The surface covered by this binder is a stretch of helices and neighbouring loops on a Knr4/Smi1-like domain-containing protein from Actinomycetes. It offers valines, alanines and a tryptophan, with acidic side chains nearby.

The target sequence is: MLAVSWRDVVLAVLPSATLAGGASAQAVAAAGERLGAALPEDLAELLRDTGGVRGRDGVAVVWPVERIVRDNLELRADAPSGALLFFGGGDTELVGCVPTDPSCGIVAWQRRTGERRTVATDLADYVTRALAGQNRG

The starting design, a helical minibinder of 78 residues, is: GLSGEEERERRRRVRRAIRLAREHYRRARLLVESAAEARERAGDDPAALRKIKRYLRFARVFAALSREYTEWAIELLD

Co-folded model of the target and the binder:
């Protein structure tokens, strides 16, 4: 029986990607409780399969579950971000989704300006675009 | 015209683009076939249906990647 996981997809797109051990179902559920809502199913699946995804040179594409919880709670305390759940990005621009409205896709949020732009249609699109761009070079 | 080194690099990139397009096409095809087989057995079991959706989402990903590498190969040949 073939079972295809996020780990298989990531490594097929970029063999040099770095993956951690998958988060337990309990850790993913606890993250949702701490954040006040269950994580979107595709993100939860990714975290269980990979524990987070780093591309070439360690660039974070999807954060580990512990960072997702920490950084989202910190951001909520610090500034309004609306209904966004962040799981990637860096100091100047964060990447996330709107869990209550999946039609918004994957969004980049500019920390300095508060601007949002859609960067992918869903998590799979975002992850593969981020990794595939690194494989062309 | 291109230098000899530039032409060798271009040829290497074309071969790589075609190889990646083929690899991802094969993966997409296998995932669709697996989803079809799983659907025949799933009935209304929610866990089985979630697995089928997962296969199809990944098949869509690999199909899109195959198309992108095909386009890259075309661009390199221009």
């Amino acid at each position: 029986m073939l079972a295809v996981s996020w780990r298989d997809v990531v490594l097929a797109v970029l063999p040099s990607a770095t993956l951690a051990g998958g988060a337990s179902a309990q850790a993913v559920a606890a993250a949702g409780e701490r954040l006040g809502a269950a994580l979107p199913e595709d993100l939860a699946e990714l975290l269980r399969d990979t524990g987070g995804v780093r591309g070439r040179d360690g660039v974070a594409v999807v954060w580990p579950v512990e960072r997702i919880v920490r950084d989202n709670l910190e951001l909520r305390a610090d500034a309004p971000s609306g209904a966004l759940l962040f799981f990637g990005g860096g100091d100047t621009e964060l990447v996330g989704c709107v869990p209550t409205d999946p039609s918004c896709g994957i969004v980049a949020w500019q920390r300095r300006t508060g601007e949002r732009r859609t960067v992918a249609t869903d998590l799979a699109d975002y992850v593969t675009r981020a990794l595939a761009g690194q494989n062309r070079g | 015209g291109l230098s000899g080194e530039e032409e060798r690099e271009r040829r290497r990139r074309v071969r790589r683009a075609i190889r990646l397009a083929r690899e991802h096409y094969r993966r997409a095809r296998l995932l669709v076939e697996s989803a079809a087989e799983a659907r025949e057995r799933a009935g209304d079991d929610p866990a089985a249906l979630r697995k089928i959706k997962r296969y199809l989402r990944f098949a869509r990903v690999f199909a899109a990647l195959s198309r992108e590498y095909t386009e890259w190969a075309i661009e390199l040949l221009d």

Each mutant in this ranked series is built from the best design so far and compared with it. All structures and binding effects here are computed, not measured.

## Arg57Asn

Is Arg57Asn harmful or helpful? Neither, according to the prediction. On the binder's second helix, Arg57 only grazes the target's Glu45, and asparagine only grazes its Asp122. Little is lost or gained, and the starting design stays.

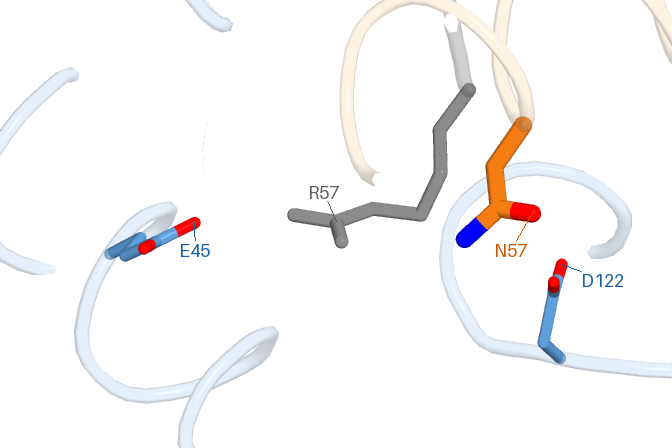
Arg57Asn near the target's Glu45 and Asp122, with the old side chain gray, the new one orange and target residues blue. In every panel, a dashed line is a polar contact in that particular model; the description keeps to bonds found in a majority of the models.

## Leu31Lys

How is binding affected by Leu31Lys? Negatively, the model suggests. Leu31, on the binder's first helix, has no consistent target contact, and the mutant cannot be placed reliably, so contacts don't explain the drop. Leucine stays.

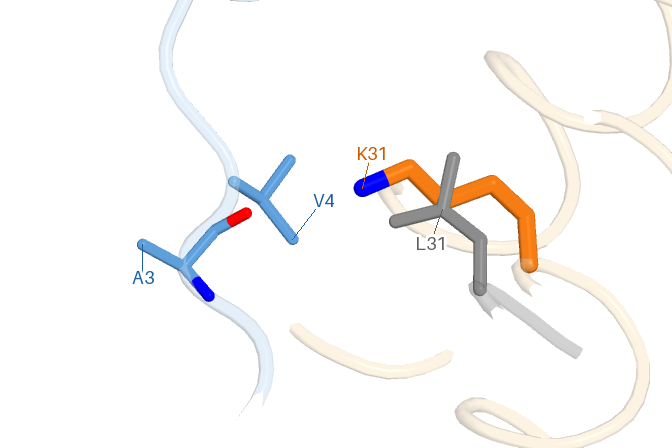
Leu31Lys beside the target's Ala3 and Val4.

## Ala64Phe

What happens when the binder carries Ala64Phe? Predicted binding improves greatly. Alanine at this second-helix position makes no lasting contact, whereas phenylalanine rests against the target's Thr128 and Ala132. The large ring probably covers surface that a methyl group cannot reach.

The binder also shifts: its Arg57 gains a salt bridge to target Asp122, its Val61 moves from target Ala124 to Val9, and its Arg27 and Tyr55 leave target Ala12 and Val4, respectively. This becomes the best design so far.

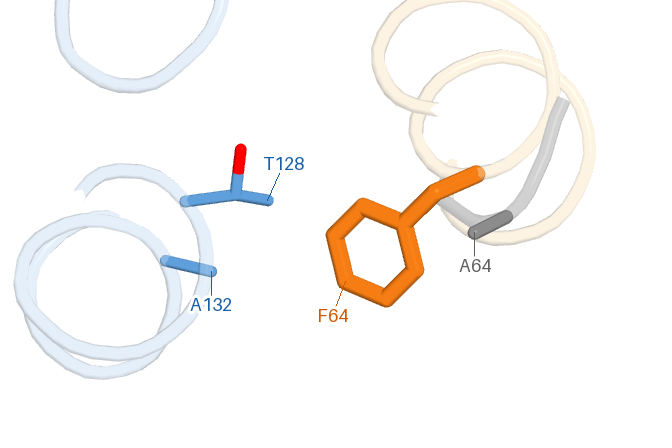
Ala64Phe with the target's Thr128 and Ala132.

## Arg57His, Phe58Met and Phe64Gln

What do Arg57His, Phe58Met and Phe64Gln do to binding? They are predicted to impair it severely. The mutant has no dependable placement, and it gives up the arginine paired with target Asp122, the Phe64 ring on target Thr128 and Ala132, and the Phe58 ring on target Val4, Ser5, Trp6 and Val9. Lost aromatic packing is a plausible cause, though no single replacement can be blamed.

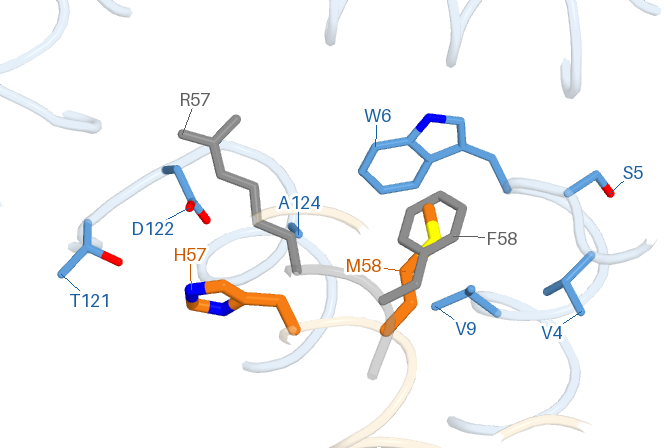
Phe58Met and Arg57His with target residues including Trp6, Val9 and Asp122.

## Phe58Ile, Phe62Leu and Phe64Ser

Do Phe58Ile, Phe62Leu and Phe64Ser help or hurt? They hurt modelled binding badly. Three second-helix rings disappear, including Phe62, which lies against the target's Val4, Val9 and Ala12, and no convincing complex emerges. Isoleucine and leucine are still hydrophobic, but these smaller side chains may cover the surface poorly.

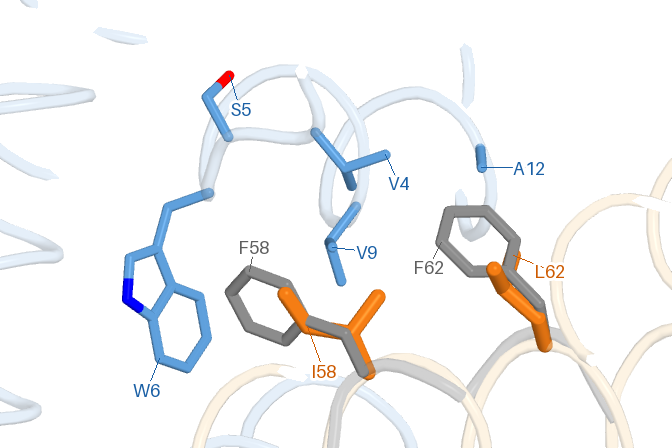
Phe58Ile and Phe62Leu, laid onto the earlier design's pose, near the target's Val4, Trp6, Val9 and Ala12.

## Arg54Trp

Is Arg54Trp harmful or helpful? Very harmful, by the prediction. Arg54, on the binder's second helix, forms salt bridges with the target's Glu45 and Asp49. Tryptophan lies against target Trp6, Asp42 and Glu45 but brings no positive charge, which likely makes it a poor partner for this acidic patch. Arginine stays.

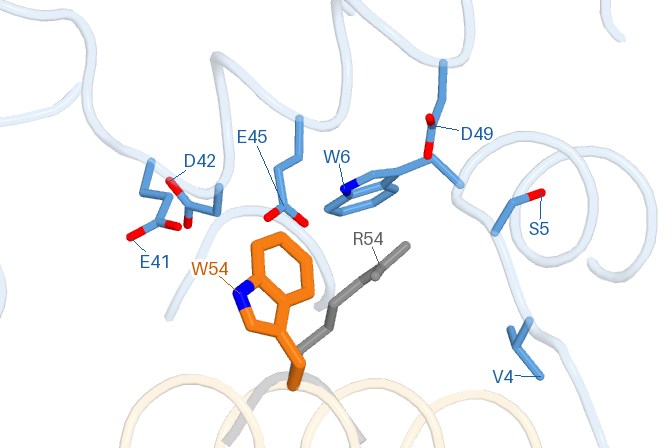
Arg54Trp with target residues including Trp6, Asp42, Glu45 and Asp49.

## Arg57His

How is binding affected by Arg57His alone? In the model, it hardly is. The salt bridge to target Asp122 gives way to contact with target Ala124 and Asp125 and a hydrogen bond to Thr128.

As the binder repositions, its Arg27 meets target Val4 and pairs with Asp8, while its Arg54, Phe58 and Arg60 let go of target Asp49, Val4 and Asp122, respectively. Gains and losses seem to cancel, and histidine is not kept.

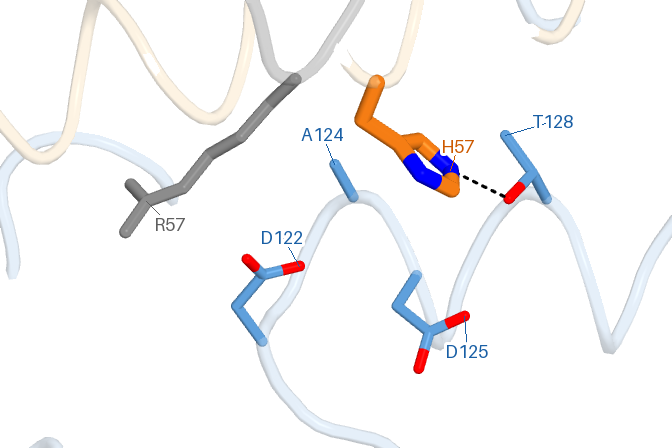
Arg57His with the target's Asp122, Ala124, Asp125 and Thr128.

## Arg27Lys, Phe58Tyr and Phe62Thr

What happens when the binder carries Arg27Lys, Phe58Tyr and Phe62Thr? Binding is expected to deteriorate sharply. The model finds no trustworthy bound arrangement. Arg27, on the first helix, only brushes the target's Asp8 and Ala12, so suspicion falls on the other two replacements, which bring hydroxyl groups to a largely nonpolar patch. This mutant cannot separate their effects.

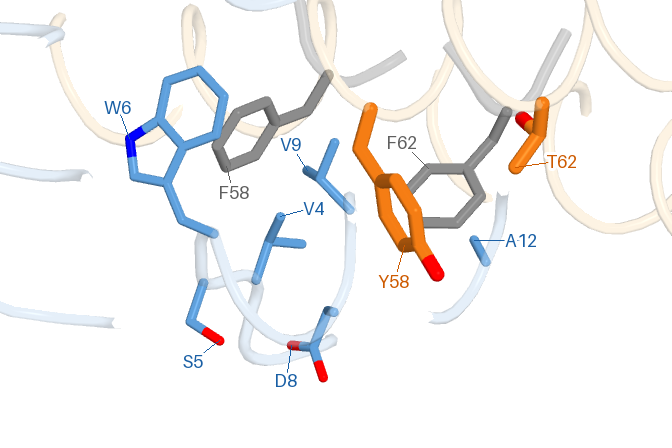
Phe58Tyr and Phe62Thr with target residues including Val4, Trp6, Val9 and Ala12.

## Leu65Met

What does Leu65Met do to binding? It leaves predicted binding about unchanged. Leu65, on the binder's second helix, touches the target's Ala12 and Val13, while methionine keeps only Val13. A similarly sized hydrophobic side chain appears to be an adequate substitute, but leucine stays.

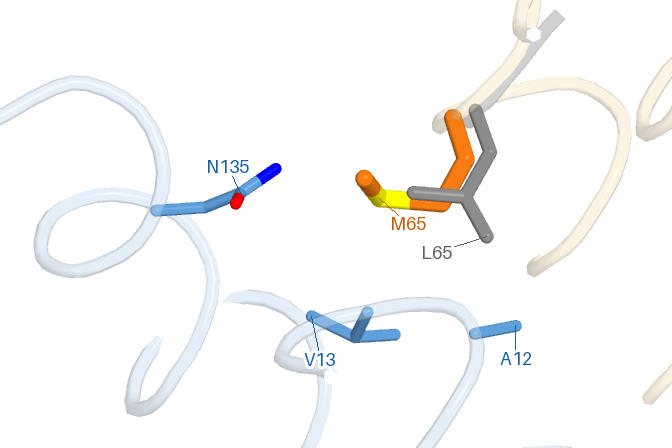
Leu65Met with the target's Ala12, Val13 and Asn135.

## Arg57Tyr, Phe62Leu and Tyr69Met

Do Arg57Tyr, Phe62Leu and Tyr69Met help or hurt? They hurt a great deal in the prediction. The old side chains supply, in turn, a salt bridge to target Asp122, a ring on the nonpolar patch and a hydrogen bond to target Asn135. The mutant's position is too uncertain to show what replaces these, or which loss matters most.

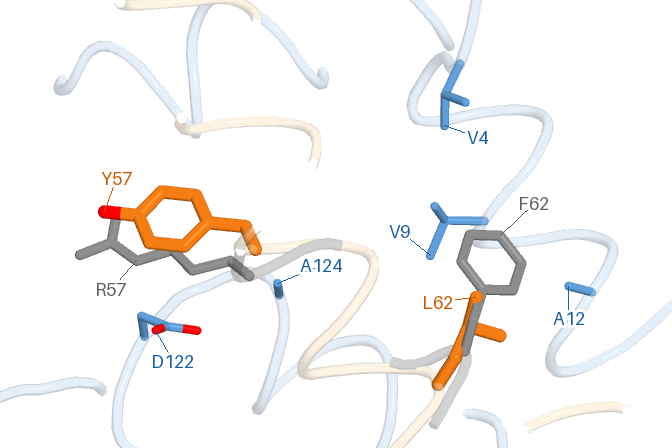
Arg57Tyr and Phe62Leu with the target's Val4, Val9, Ala12, Asp122 and Ala124.

## Arg57Gln

Is Arg57Gln harmful or helpful? Helpful, the prediction says. Glutamine stays against the target's Asp122, exchanging the salt bridge for a hydrogen bond, while the binder's Arg54 loses its bridge to target Asp49.

The binder's Arg60 already pairs with Asp122, so a neutral partner of suitable length may fit better than a second positive charge. The shorter asparagine barely reaches that aspartate, although it is tested in the starting design. Arg57Gln joins Ala64Phe in the best design so far.

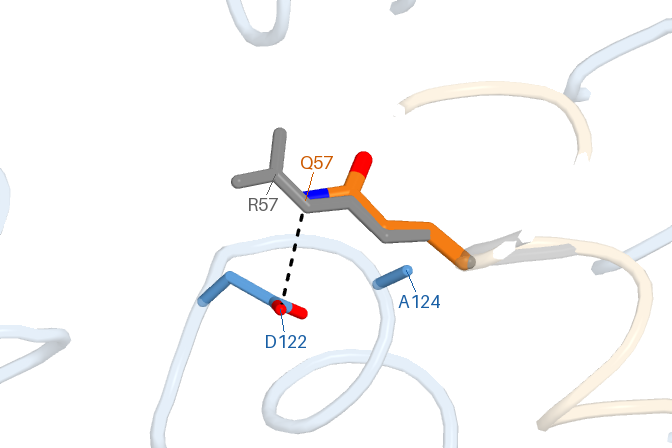
Arg57Gln with the target's Asp122 and Ala124.

## Arg54Ala, Phe58Thr and Leu65Phe

How is binding affected by Arg54Ala, Phe58Thr and Leu65Phe? Very negatively, as computed. The binder loses the charge that meets target Glu45 and the ring on target Trp6 and Val9, and adds bulk where leucine meets target Ala12 and Val13. Any of these could contribute, and there is no reliable complex to inspect.

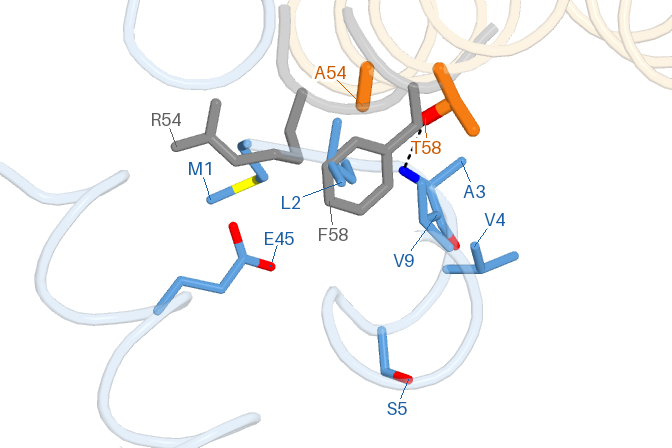
Phe58Thr and Arg54Ala with target residues including Val4, Ser5, Val9 and Glu45.

## Tyr55Lys

What happens when the binder carries Tyr55Lys? Predicted binding stays roughly level. Tyr55, on the second helix, leans on the target's Leu2, while lysine finds no regular partner. That contact seems dispensable, but the best design so far is unchanged.

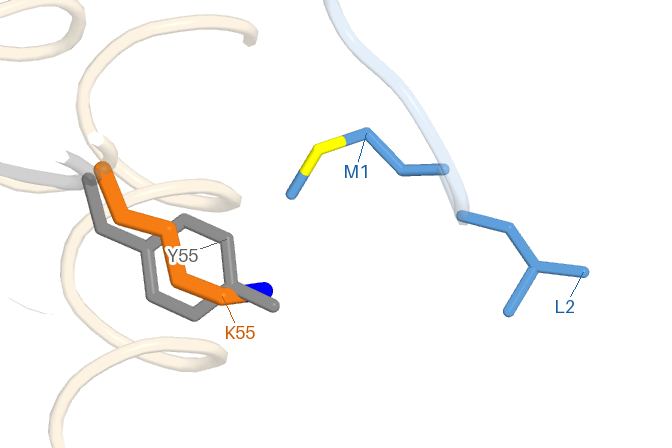
Tyr55Lys near the target's Met1 and Leu2.

## Arg27Thr

What does Arg27Thr do to binding? It leaves modelled binding much the same. Arginine now just skims the target's Val4, and threonine skims its Leu2 and Val4. Neither appears to contribute much, and the mutant is set aside.

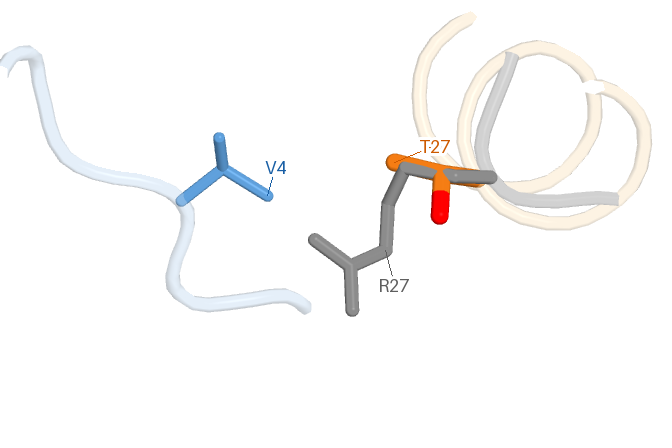
Arg27Thr near the target's Val4.

## Phe62Asp

Does Phe62Asp help or hurt? It hurts predicted binding severely. The binder's ring covers the target's Val4, Val9 and Ala12, and with aspartate in its place the model cannot settle on a complex. A short, charged side chain probably leaves this nonpolar patch poorly covered and is costly to bury against it. Phenylalanine stays.

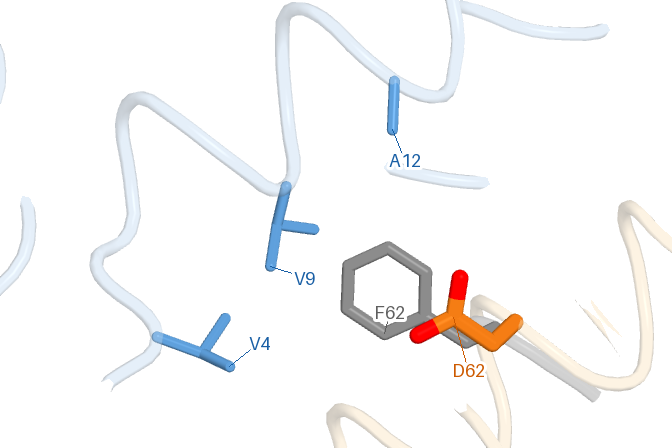
Phe62Asp with the target's Val4, Val9 and Ala12.

## Arg27Thr, Tyr55Lys and Trp72Glu

Are Arg27Thr, Tyr55Lys and Trp72Glu together harmful or helpful? Helpful, in the prediction. The binder's Thr27 lightly touches target Leu2 and Val4, its Lys55 gives up target Leu2, and neither side chain at second-helix position 72 holds a target contact, so contacts don't explain the gain. The first two replacements change little alone, but Trp72Glu is never tested separately, so the credit belongs to the combination. All three are kept.

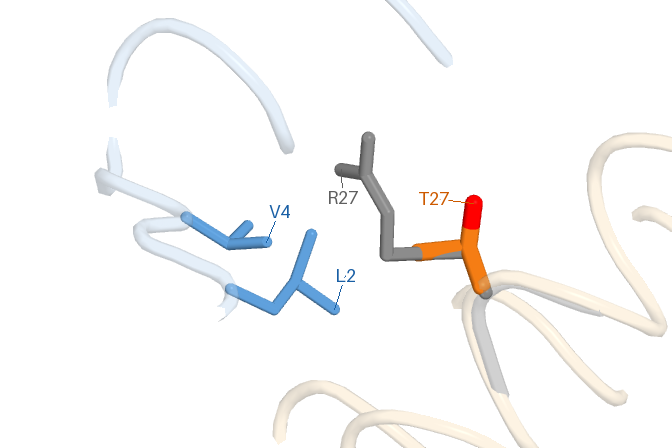
Arg27Thr near the target's Leu2 and Val4.

## The best design and what the target favors

The best design overall carries Arg27Thr, Tyr55Lys, Arg57Gln, Ala64Phe and Trp72Glu. It is predicted to bind far better than the starting design, with a confidently modelled interface.

Its sequence is: GLSGEEERERRRRVRRAIRLAREHYRTARLLVESAAEARERAGDDPAALRKIKRKLQFARVFAFLSREYTEEAIELLD

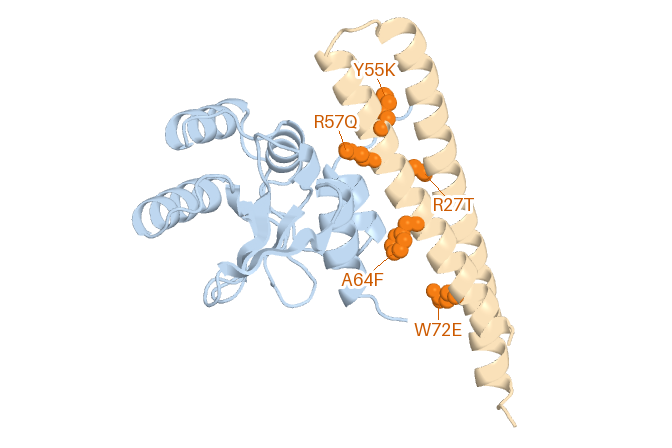
The final complex, with the target pale blue, the binder pale orange and the side chains that differ from the start as orange spheres.

The predictions favor a hydrophobic face on the binder's second helix. Phe58 and Phe62 cover the target's patch around Val4, Trp6, Val9 and Ala12, while Phe64 reaches target Thr128 and Ala132. The binder's Val61, Leu65 and first-helix Leu31 complete the packing, with methionine tolerated at 65. Beside that face, the model prefers arginines at 54 and 60 to pair with target Glu45 and Asp122, and glutamine at 57 to hydrogen bond with Asp122.

The same predictions argue against aspartate at 62, lysine at 31 and tryptophan at 54. Every mutant that gives up one of the three interface phenylalanines fares far worse, although only Phe62 is replaced on its own.